# Reading a minibinder interface on ribonuclease VapC

Our target is VapC, a bacterial ribonuclease from a family best known as the toxins of toxin–antitoxin systems. The site we will look at is part helix and part loop, with nonpolar side chains lying among charged ones.

Here is the target sequence: MILIDANLLLYAHNPRATEHDASRMWFQSVLSGTELVRFAWLTIWAFLRTSTNPRVFEQPLSTTEAEELVSSWLAQPAAGILEPGERHWEILKGLVQSGQSRGPLVMGAALAAIAIEHGATLFTTDRDFARFAGLTCRNPLAPER

And here is our starting minibinder, 71 residues long: SIEEAAAAVEGGDFEDVMRFARLLVQERERELGVTPEEAADKLEEIIDELYPKGSSISAEEIVEIVDRYFQ

Modelled complex:
């Protein structure tokens, strides 16, 4: 079971990003594969907010284009939503304290808490997730040695 | 290129200012390992600061403003 960070989705849908080709290939591969692919709602909200922002991108996605993309991901047989469960609050409190998460970094702790609760591997390029004990994370764009 | 965008600021309009600011932020994002979401948030703040200065701002002033958000 894999859980995907919003920043990988942003790379996969931004042709001007250096990471675009690698992230797009990886995302298409996992989405059409046999491993369970999961999205948190906070990840979907971050994608919708950022990808459609005309201040950030010269050619942002339209609201309709972004909604159609998300619908297409969730229509895949291996895809689904991963939600906070009964242990979420206790896990999150521990991560916020031990990870010294404040302000915007609390959302990263929330994503980590969801991954931990469900035994999911978080896929991200963000090295800041290394601060969360008990989290299994992978960078899908990193070359193997 | 970022050099072409910098040159376009001189005698350009505010769209040329925004284009240069976007390219600077993309460069800083790559150099510092900042996430796309964080870079997007900083760019919004940078554009808010640039709006009252208009299109008469120099490329050097734009660089100084952008760099303050990445310190």
């Amino acid at each position: 079971m894999i859980l995907i960070d919003a920043n990988l989705l942003l790379y996969a849908h931004n042709p001007r990003a250096t990471e675009h080709d690698a992230s797009r290939m990886w995302f298409q591969s996992v989405l059409s594969g046999t491993e369970l692919v999961r999205f948190a709602w906070l990840t979907i909200w971050a994608f919708l907010r950022t990808s459609t922002n005309p201040r950030v991108f010269e050619q942002p996605l339209s609201t309709t284009e972004a909604e159609e993309l998300v619908s297409s991901w969730l229509a895949q047989p291996a895809a689904g939503i991963l939600e906070p469960g009964e242990r979420h609050w206790e896990i999150l409190k521990g991560l916020v304290q031990s990870g010294q998460s404040r302000g915007p970094l609390v959302m990263g702790a929330a994503l980590a808490a969801i991954a931990i609760e469900h035994g999911a591997t978080l896929f991200t390029t963000d090295r800041d997730f290394a601060r969360f004990a008990g989290l299994t994370c992978r960078n899908p764009l990193a070359p193997e040695r | 290129s970022i050099e072409e965008a910098a040159a376009a600021v001189e005698g350009g309009d505010f769209e040329d200012v925004m284009r240069f600011a976007r390219l600077l932020v993309q460069e800083r994002e790559r150099e510092l390992g900042v996430t796309p979401e964080e870079a997007a948030d900083k760019l919004e703040e940078i554009i808010d600061e640039l709006y009252p200065k208009g299109s008469s701002i120099s490329a050097e002033e734009i660089v100084e403003i952008v760099d303050r958000y990445f310190q």

Every structure and binding outcome you will meet here is computed, not measured.

Let's get our bearings. The binder's helix 3 begins against target Asn7, Leu10 and Tyr11, then runs past target Val56 and Arg55. Its helix 2 meets the target loop from Pro54 to Glu58. Changes are always to the binder, and each trial is built on, and compared with, the best design so far, which I'll call the incumbent.

## The Arg55 loop and the start of helix 3

Trial 1 changes Arg22 to Lys and Asp48 to Gln, and ranks far lower. In the incumbent, Arg22 on helix 2 hydrogen-bonds to the backbone of target Pro54 and Arg55, while Asp48 on helix 3 forms a salt bridge with that arginine. The variant has no reliable bound structure. Lysine offers fewer hydrogen-bonding directions than arginine, and glutamine has no charge, so either could be responsible.

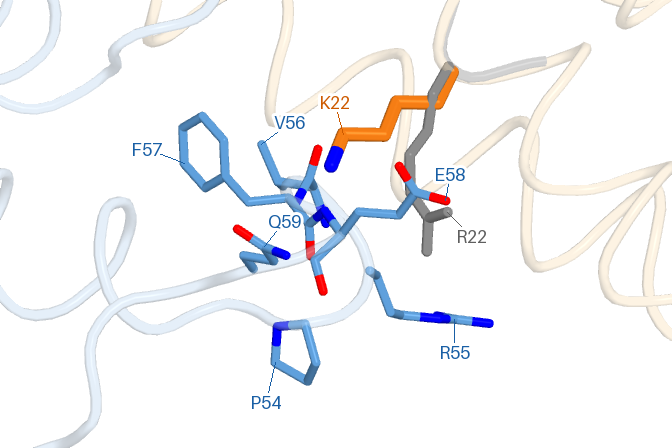
Arg22 to Lys, overlaid on the incumbent's pose, with the old side chain gray, the new one orange and target Pro54 through Gln59 blue. Only one of the repeated predictions is pictured each time, with dashes for its possible hydrogen bonds; the text goes by what most predictions agree on, which may be fewer bonds.

In trial 2, Pro36 goes to Val, and predicted binding is greatly reduced. Proline starts helix 3, nestled against target Asn7, Leu10 and Tyr11. Valine is also small and nonpolar, yet the binder's placement becomes uncertain. Perhaps the ring's shape and its restraint of the backbone matter here.

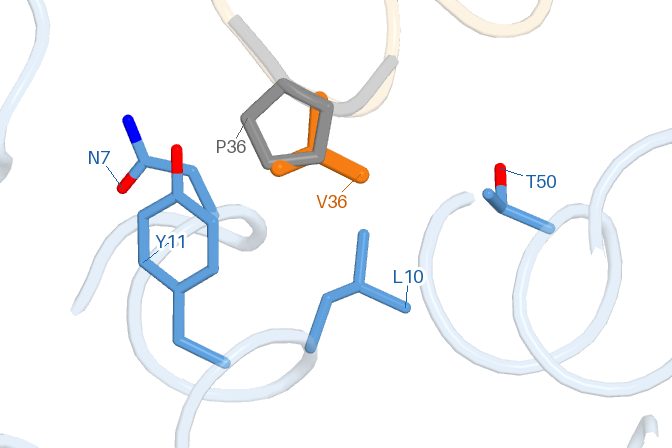
Pro36 to Val beside target Asn7, Leu10, Tyr11 and Thr50.

Trial 3 pairs Thr35 to Gln with Pro36 to Trp, and the predicted effect is strongly negative. Thr35, in the loop before helix 3, rests against target Asn7 and Asp126. Both replacements are larger and may crowd this corner, although there is no dependable complex in which to check.

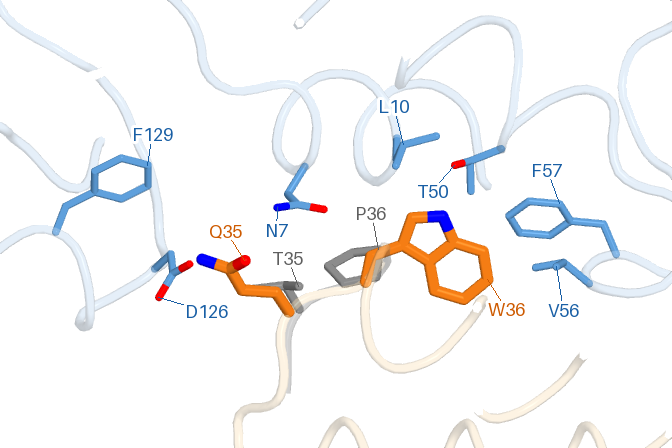
Thr35 to Gln and Pro36 to Trp, overlaid near target Asn7, Leu10 and Asp126.

For trial 4, take Arg19 to Glu and Glu37 to Asp. The result is far inferior by the score. Arg19 on helix 2 has a salt bridge to target Glu58, so reversing its charge should bring repulsion. Glu37 on helix 3 lies near target Asp5, and aspartate keeps that like charge. With the variant's position unresolved, we cannot divide the blame.

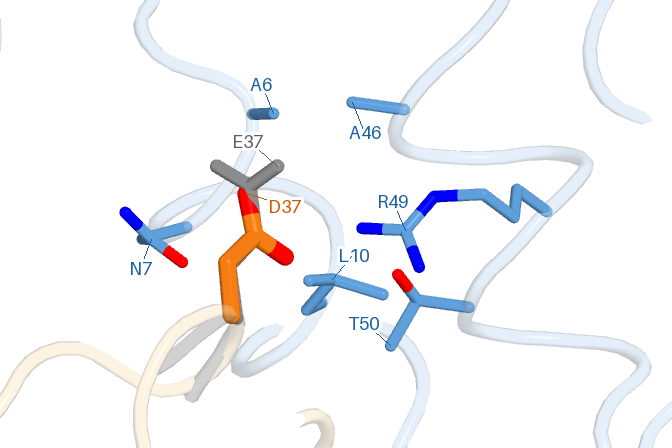
Glu37 to Asp, overlaid near target Asn7, Leu10 and Arg49.

Trial 5, Thr35 to Tyr with Tyr51 to Thr, ranks much lower. No convincing binding arrangement emerges. Tyr51 on helix 3 has no lasting target contact to lose, so suspicion falls on the bulky ring placed where threonine meets target Asn7 and Asp126, though the pair cannot prove it.

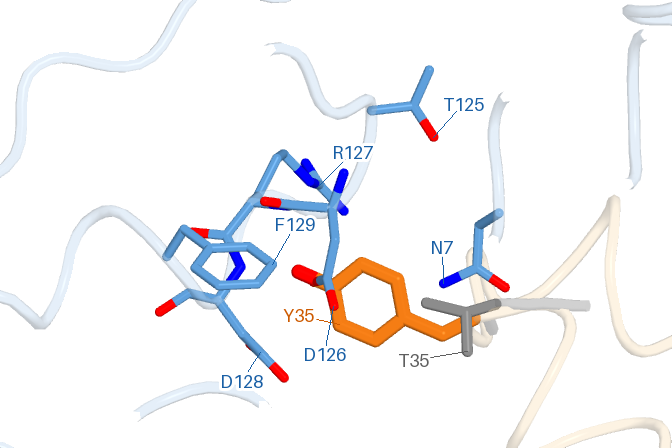
Thr35 to Tyr, overlaid near target Asn7, Asp126 and Phe129.

## Along helices 2 and 3

Trial 6 changes Leu23 to Glu and Arg28 to Lys, both on helix 2, and predicted binding is improved. Leu23 has no consistent partner, whereas Glu23 forms a salt bridge with target Arg16. Position 28 makes no regular contact either way. The new charge pair is the likelier explanation, but neither change is tested alone. We carry both forward in the new incumbent.

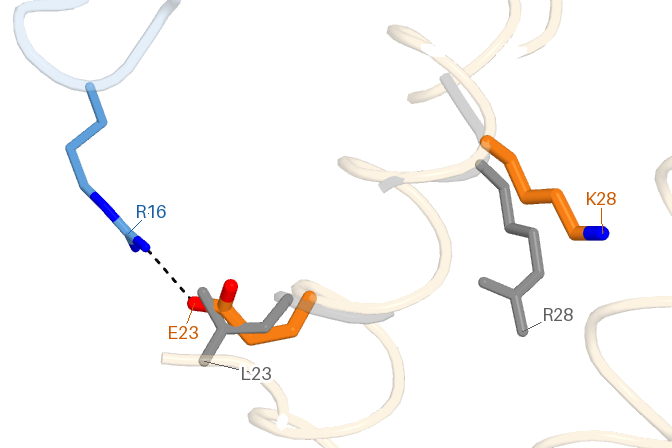
Leu23 to Glu and Arg28 to Lys, with target Arg16.

With Arg19 to Gln and Glu44 to Asp, trial 7 ranks lower. Gln19 only grazes target Glu58, where arginine made a salt bridge. On helix 3, Asp44 keeps glutamate's salt bridge to target Arg55 but drops its hydrogen bond to target Asn53. Meanwhile, binder Glu37 trades its packing against target Asn7 for a salt bridge with target Arg49, apparently too little to compensate.

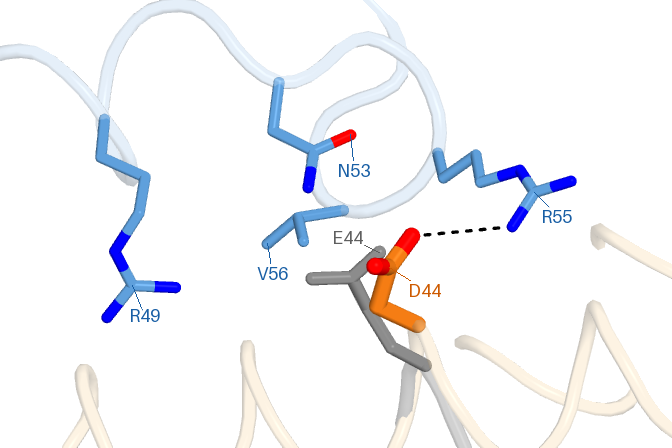
Glu44 to Asp among target Arg49, Asn53, Arg55 and Val56.

Trial 8 combines Glu29 to Val with Thr35 to Tyr, and the predicted effect is large and negative. Glu29 on helix 2 only brushes target Tyr11, and the variant cannot be placed with confidence. This echoes trial 5, strengthening the suspicion that tyrosine fits poorly beside target Asn7 and Asp126.

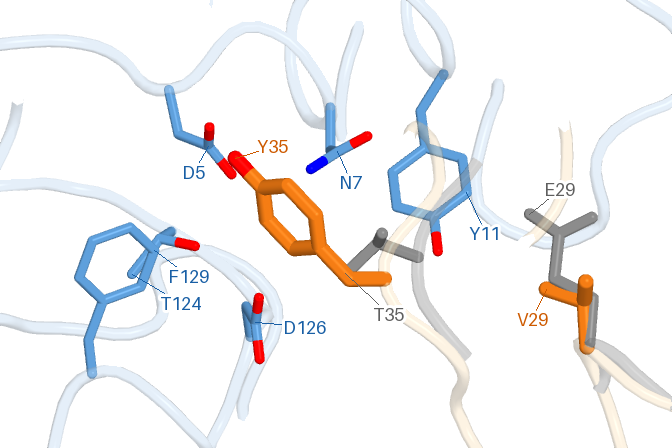
Glu29 to Val and Thr35 to Tyr, overlaid near target Asn7, Tyr11 and Asp126.

Trial 9 changes Glu44 to Ala, and predicted binding is sharply reduced. A methyl group can supply neither the hydrogen bond to target Asn53 nor the salt bridge to target Arg55. The complex becomes ill defined, suggesting that this glutamate is an anchor.

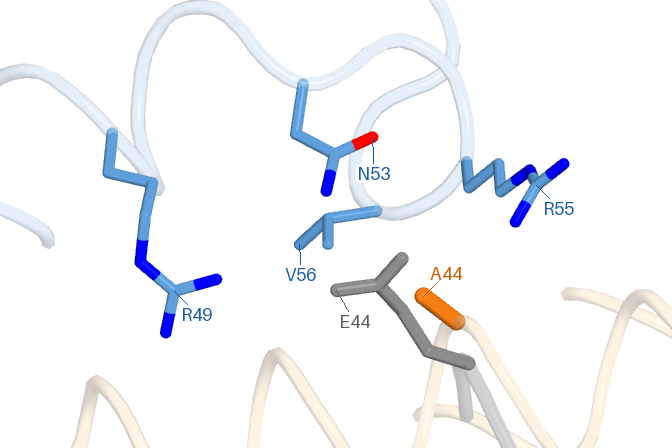
Glu44 to Ala beside target Asn53 and Arg55.

In trial 10 we have Glu37 to Asp and Leu43 to Glu, a pair far inferior by the score. The incumbent's Glu37 hydrogen-bonds to and lies against target Asn7, while Leu43 on helix 3 covers target Val56. We get no trustworthy new contacts, but shortening the first and charging the second could each be costly.

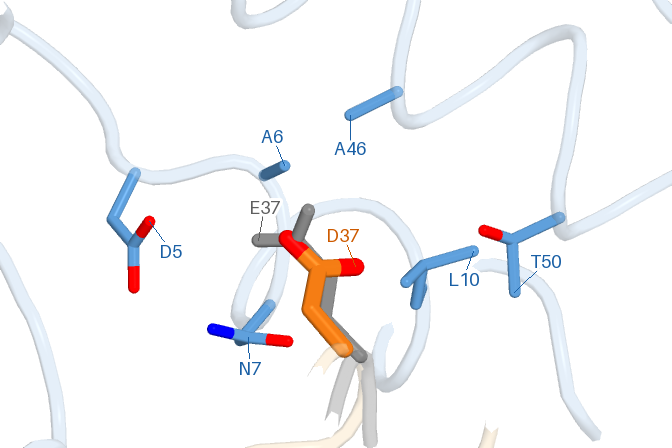
Glu37 to Asp, overlaid near target Asp5, Asn7 and Leu10.

Trial 11 takes Leu43 to Arg and ranks far lower. Again the binder finds no clear seat. Both charges have now fared poorly here, this one on its own, so I infer that target Val56 prefers a nonpolar neighbor.

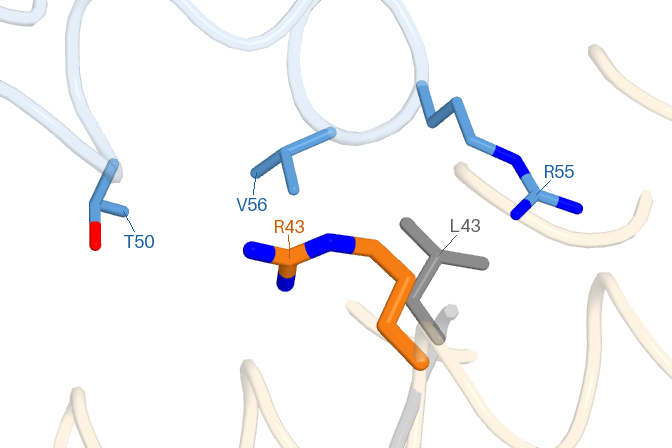
Leu43 to Arg, overlaid near target Thr50, Arg55 and Val56.

Trial 12 is Glu44 to Asp alone, and the predicted effect is negative. The salt bridge to target Arg55 survives, but the hydrogen bond to target Asn53 goes. Elsewhere, binder Glu23 loses target Arg16, and binder Glu37 no longer packs against target Asn7 or sits near target Asp5. Compare the larger loss with alanine: charge seems to do part of the job, and glutamate's extra reach the rest.

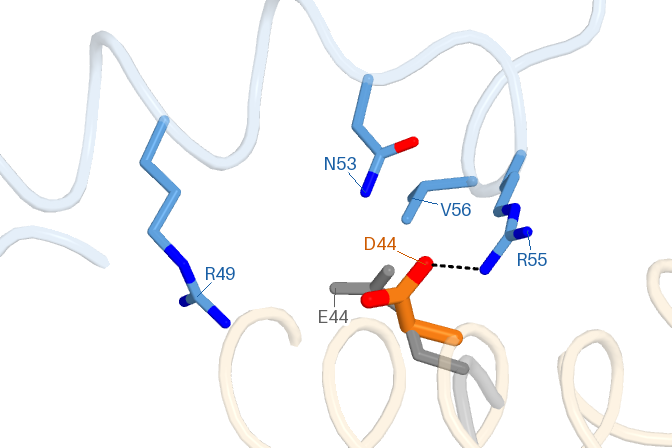
Glu44 to Asp beside target Asn53 and Arg55.

With Arg22 to Pro in trial 13, predicted binding is greatly reduced. Proline cannot donate arginine's hydrogen bonds to the target loop's backbone, and it may also distort helix 2. Either could explain why no credible complex appears.

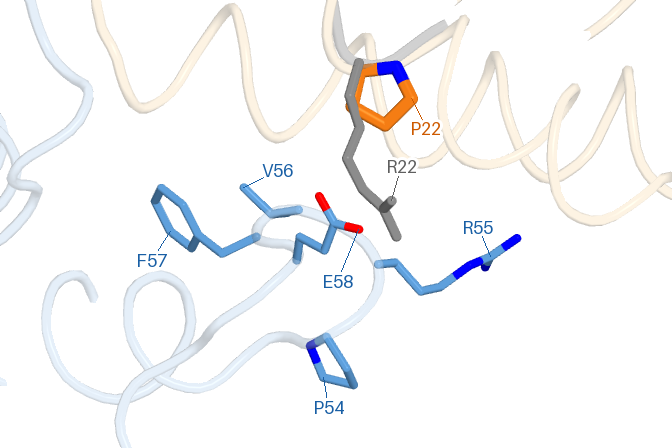
Arg22 to Pro, overlaid near target Pro54 through Glu58.

## The two ends of helix 3

Trial 14 changes Tyr51 to Glu and ranks higher. Where tyrosine has no stable partner, glutamate makes a salt bridge to target Arg55, joining binder Glu44 and Asp48. Arginine spreads its charge over a broad group that can engage several acids, which plausibly explains the gain. Glu51 enters the incumbent.

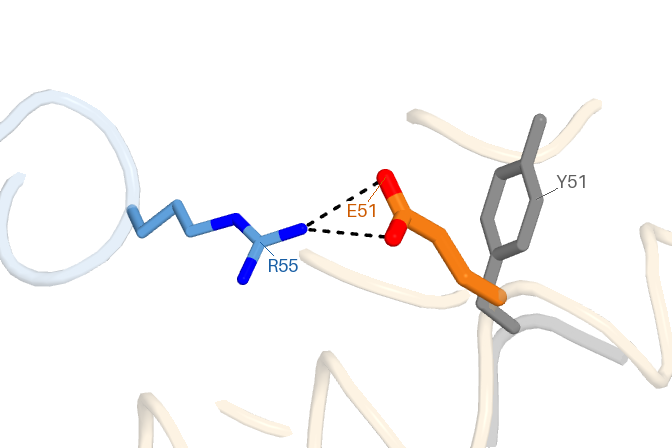
Tyr51 to Glu beside target Arg55.

Trial 15 brings Glu29 to Gln and Glu37 to Leu, and is superior by the score. Leu37 keeps the backbone hydrogen bond and packing with target Asn7, and now also fits against target Leu10, Ala46 and Thr50. Glutamate's additional hydrogen bond is gone, but so is its like charge near target Asp5. Gln29 gives up a faint contact with target Tyr11, and binder Arg22 settles against target Glu58. A nonpolar residue probably suits the surroundings of position 37, although the pair shares the credit. Both changes stay.

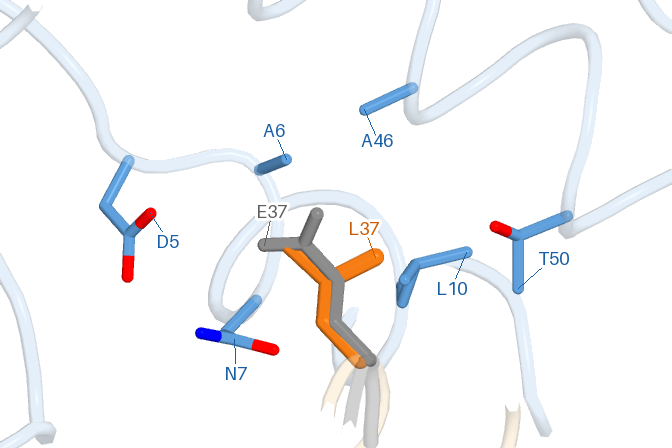
Glu37 to Leu among target Asp5, Asn7, Leu10, Ala46 and Thr50.

In trial 16, Thr35 goes to Gly and Pro36 to Ala, and predicted binding is reduced. Gly35 loses target Asp126 and only skims target Asn7 and Tyr11. Ala36 makes backbone hydrogen bonds to those last two and lies against target Leu10 and Tyr11, while binder Gln29 gains a hydrogen bond to that tyrosine. However, binder Leu37 stops packing against target Asn7, and binder Glu44 loses its salt bridge. Smaller residues seem to fit, but perhaps hold helix 3 less precisely.

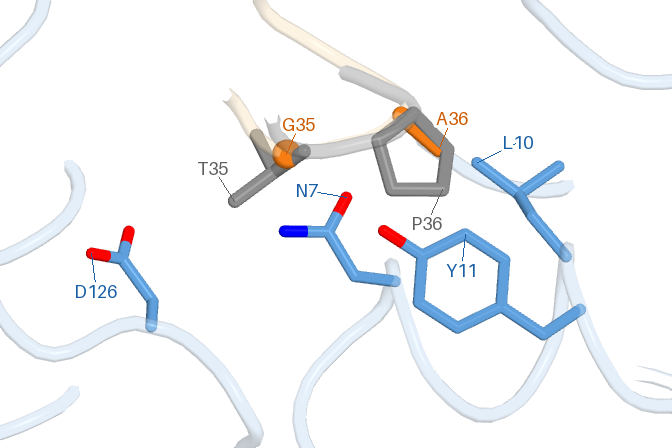
Thr35 to Gly and Pro36 to Ala near target Asn7, Leu10, Tyr11 and Asp126.

## Across the face of the site

Trial 17, Arg19 to Gln with Asp41 to Leu, ranks far lower. Arg19 both leans on target Glu58 and pairs with its charge. Asp41 on helix 3, which began with a salt bridge to target Arg49, now hardly reaches it. Losing two complementary charges may matter, but the variant's geometry is too uncertain for contacts to explain so large a drop.

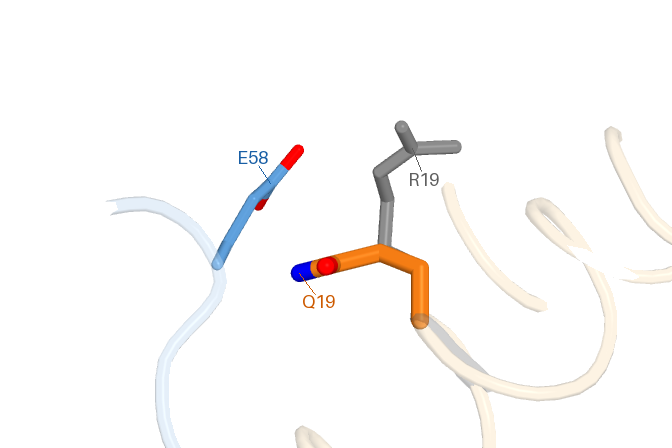
Arg19 to Gln, overlaid near target Glu58.

For trial 18, Ala40 to Phe and Ile47 to Glu, the predicted effect is strongly negative. On helix 3, Ala40 sits against target Val56 and Ile47 against target Arg55. No well-defined complex results. Phenylalanine may be too large for alanine's space, and glutamate may sacrifice useful nonpolar contact.

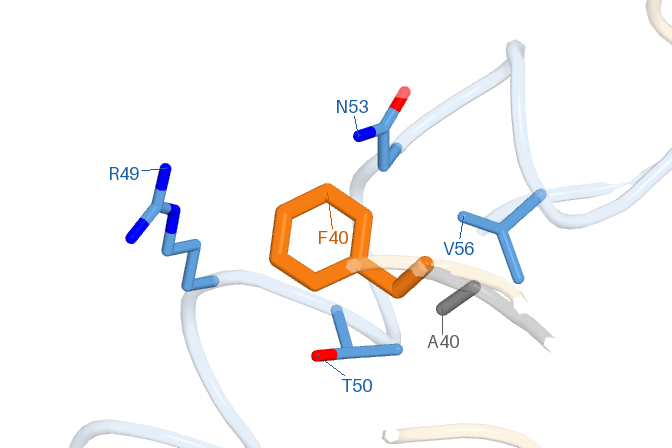
Ala40 to Phe among target Arg49, Thr50, Asn53 and Val56.

Trial 19 changes Pro36 to Tyr and Glu44 to Asn, and is far inferior by the score. Tyr36 retains proline's partners, reaches target Phe57, and adds hydrogen bonds to target Asn14 and, through the backbone, Asn7. Yet binder Thr35 and Leu37 stop packing against target Asn7. Asn44 hydrogen-bonds to target Arg55, but lacks the salt bridge and the link to target Asn53. The added contacts apparently cannot repay those lost.

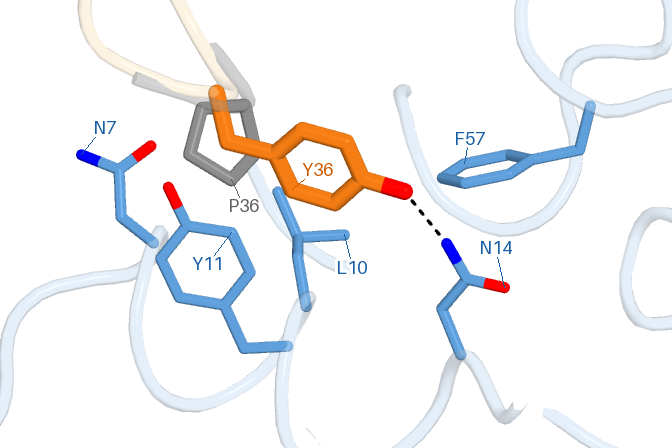
Pro36 to Tyr among target Asn7, Leu10, Tyr11, Asn14 and Phe57.

## The whole interface

The best design is therefore the incumbent from trial 15, carrying Leu23 to Glu, Arg28 to Lys, Glu29 to Gln, Glu37 to Leu and Tyr51 to Glu. It ranks far higher than the start, and its interface is predicted with confidence.

Here is its sequence: SIEEAAAAVEGGDFEDVMRFARELVQEKQRELGVTPLEAADKLEEIIDELEPKGSSISAEEIVEIVDRYFQ

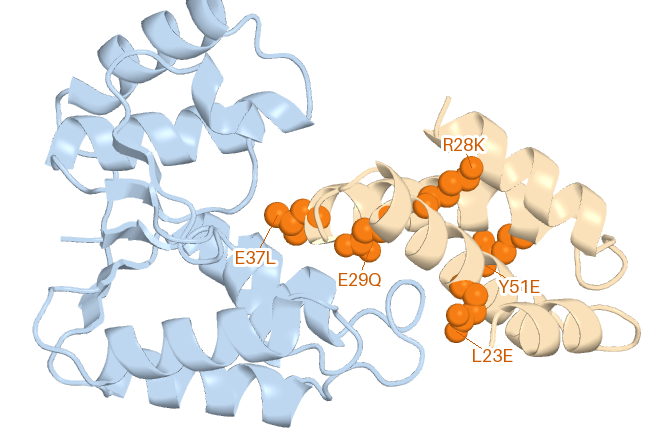
The whole final complex, with the target pale blue, the binder pale orange and side chains that differ from the start as orange spheres.

So what does VapC want from a binder? At the start of helix 3, the predictions favor compact Thr35 and Pro36 followed by nonpolar Leu37, fitted around target Asn7 and Leu10. Farther along, they favor small Ala40 and hydrophobic Leu43 against target Val56. Around target Arg55, they favor Ile47 for packing and acids at binder positions 44, 48 and 51, with glutamate at 44 to reach target Asn53 as well.

On helix 2, the favored pattern keeps Arg19 opposite target Glu58 and Arg22 on the target loop's backbone, while Glu23 and Gln26 engage target Arg16. Some of these preferences rest on paired changes, so hold them more loosely. The predictions argue against bulk at binder positions 35, 36 and 40, charge at 43, proline at 22, and shortening or neutralizing the glutamate at 44.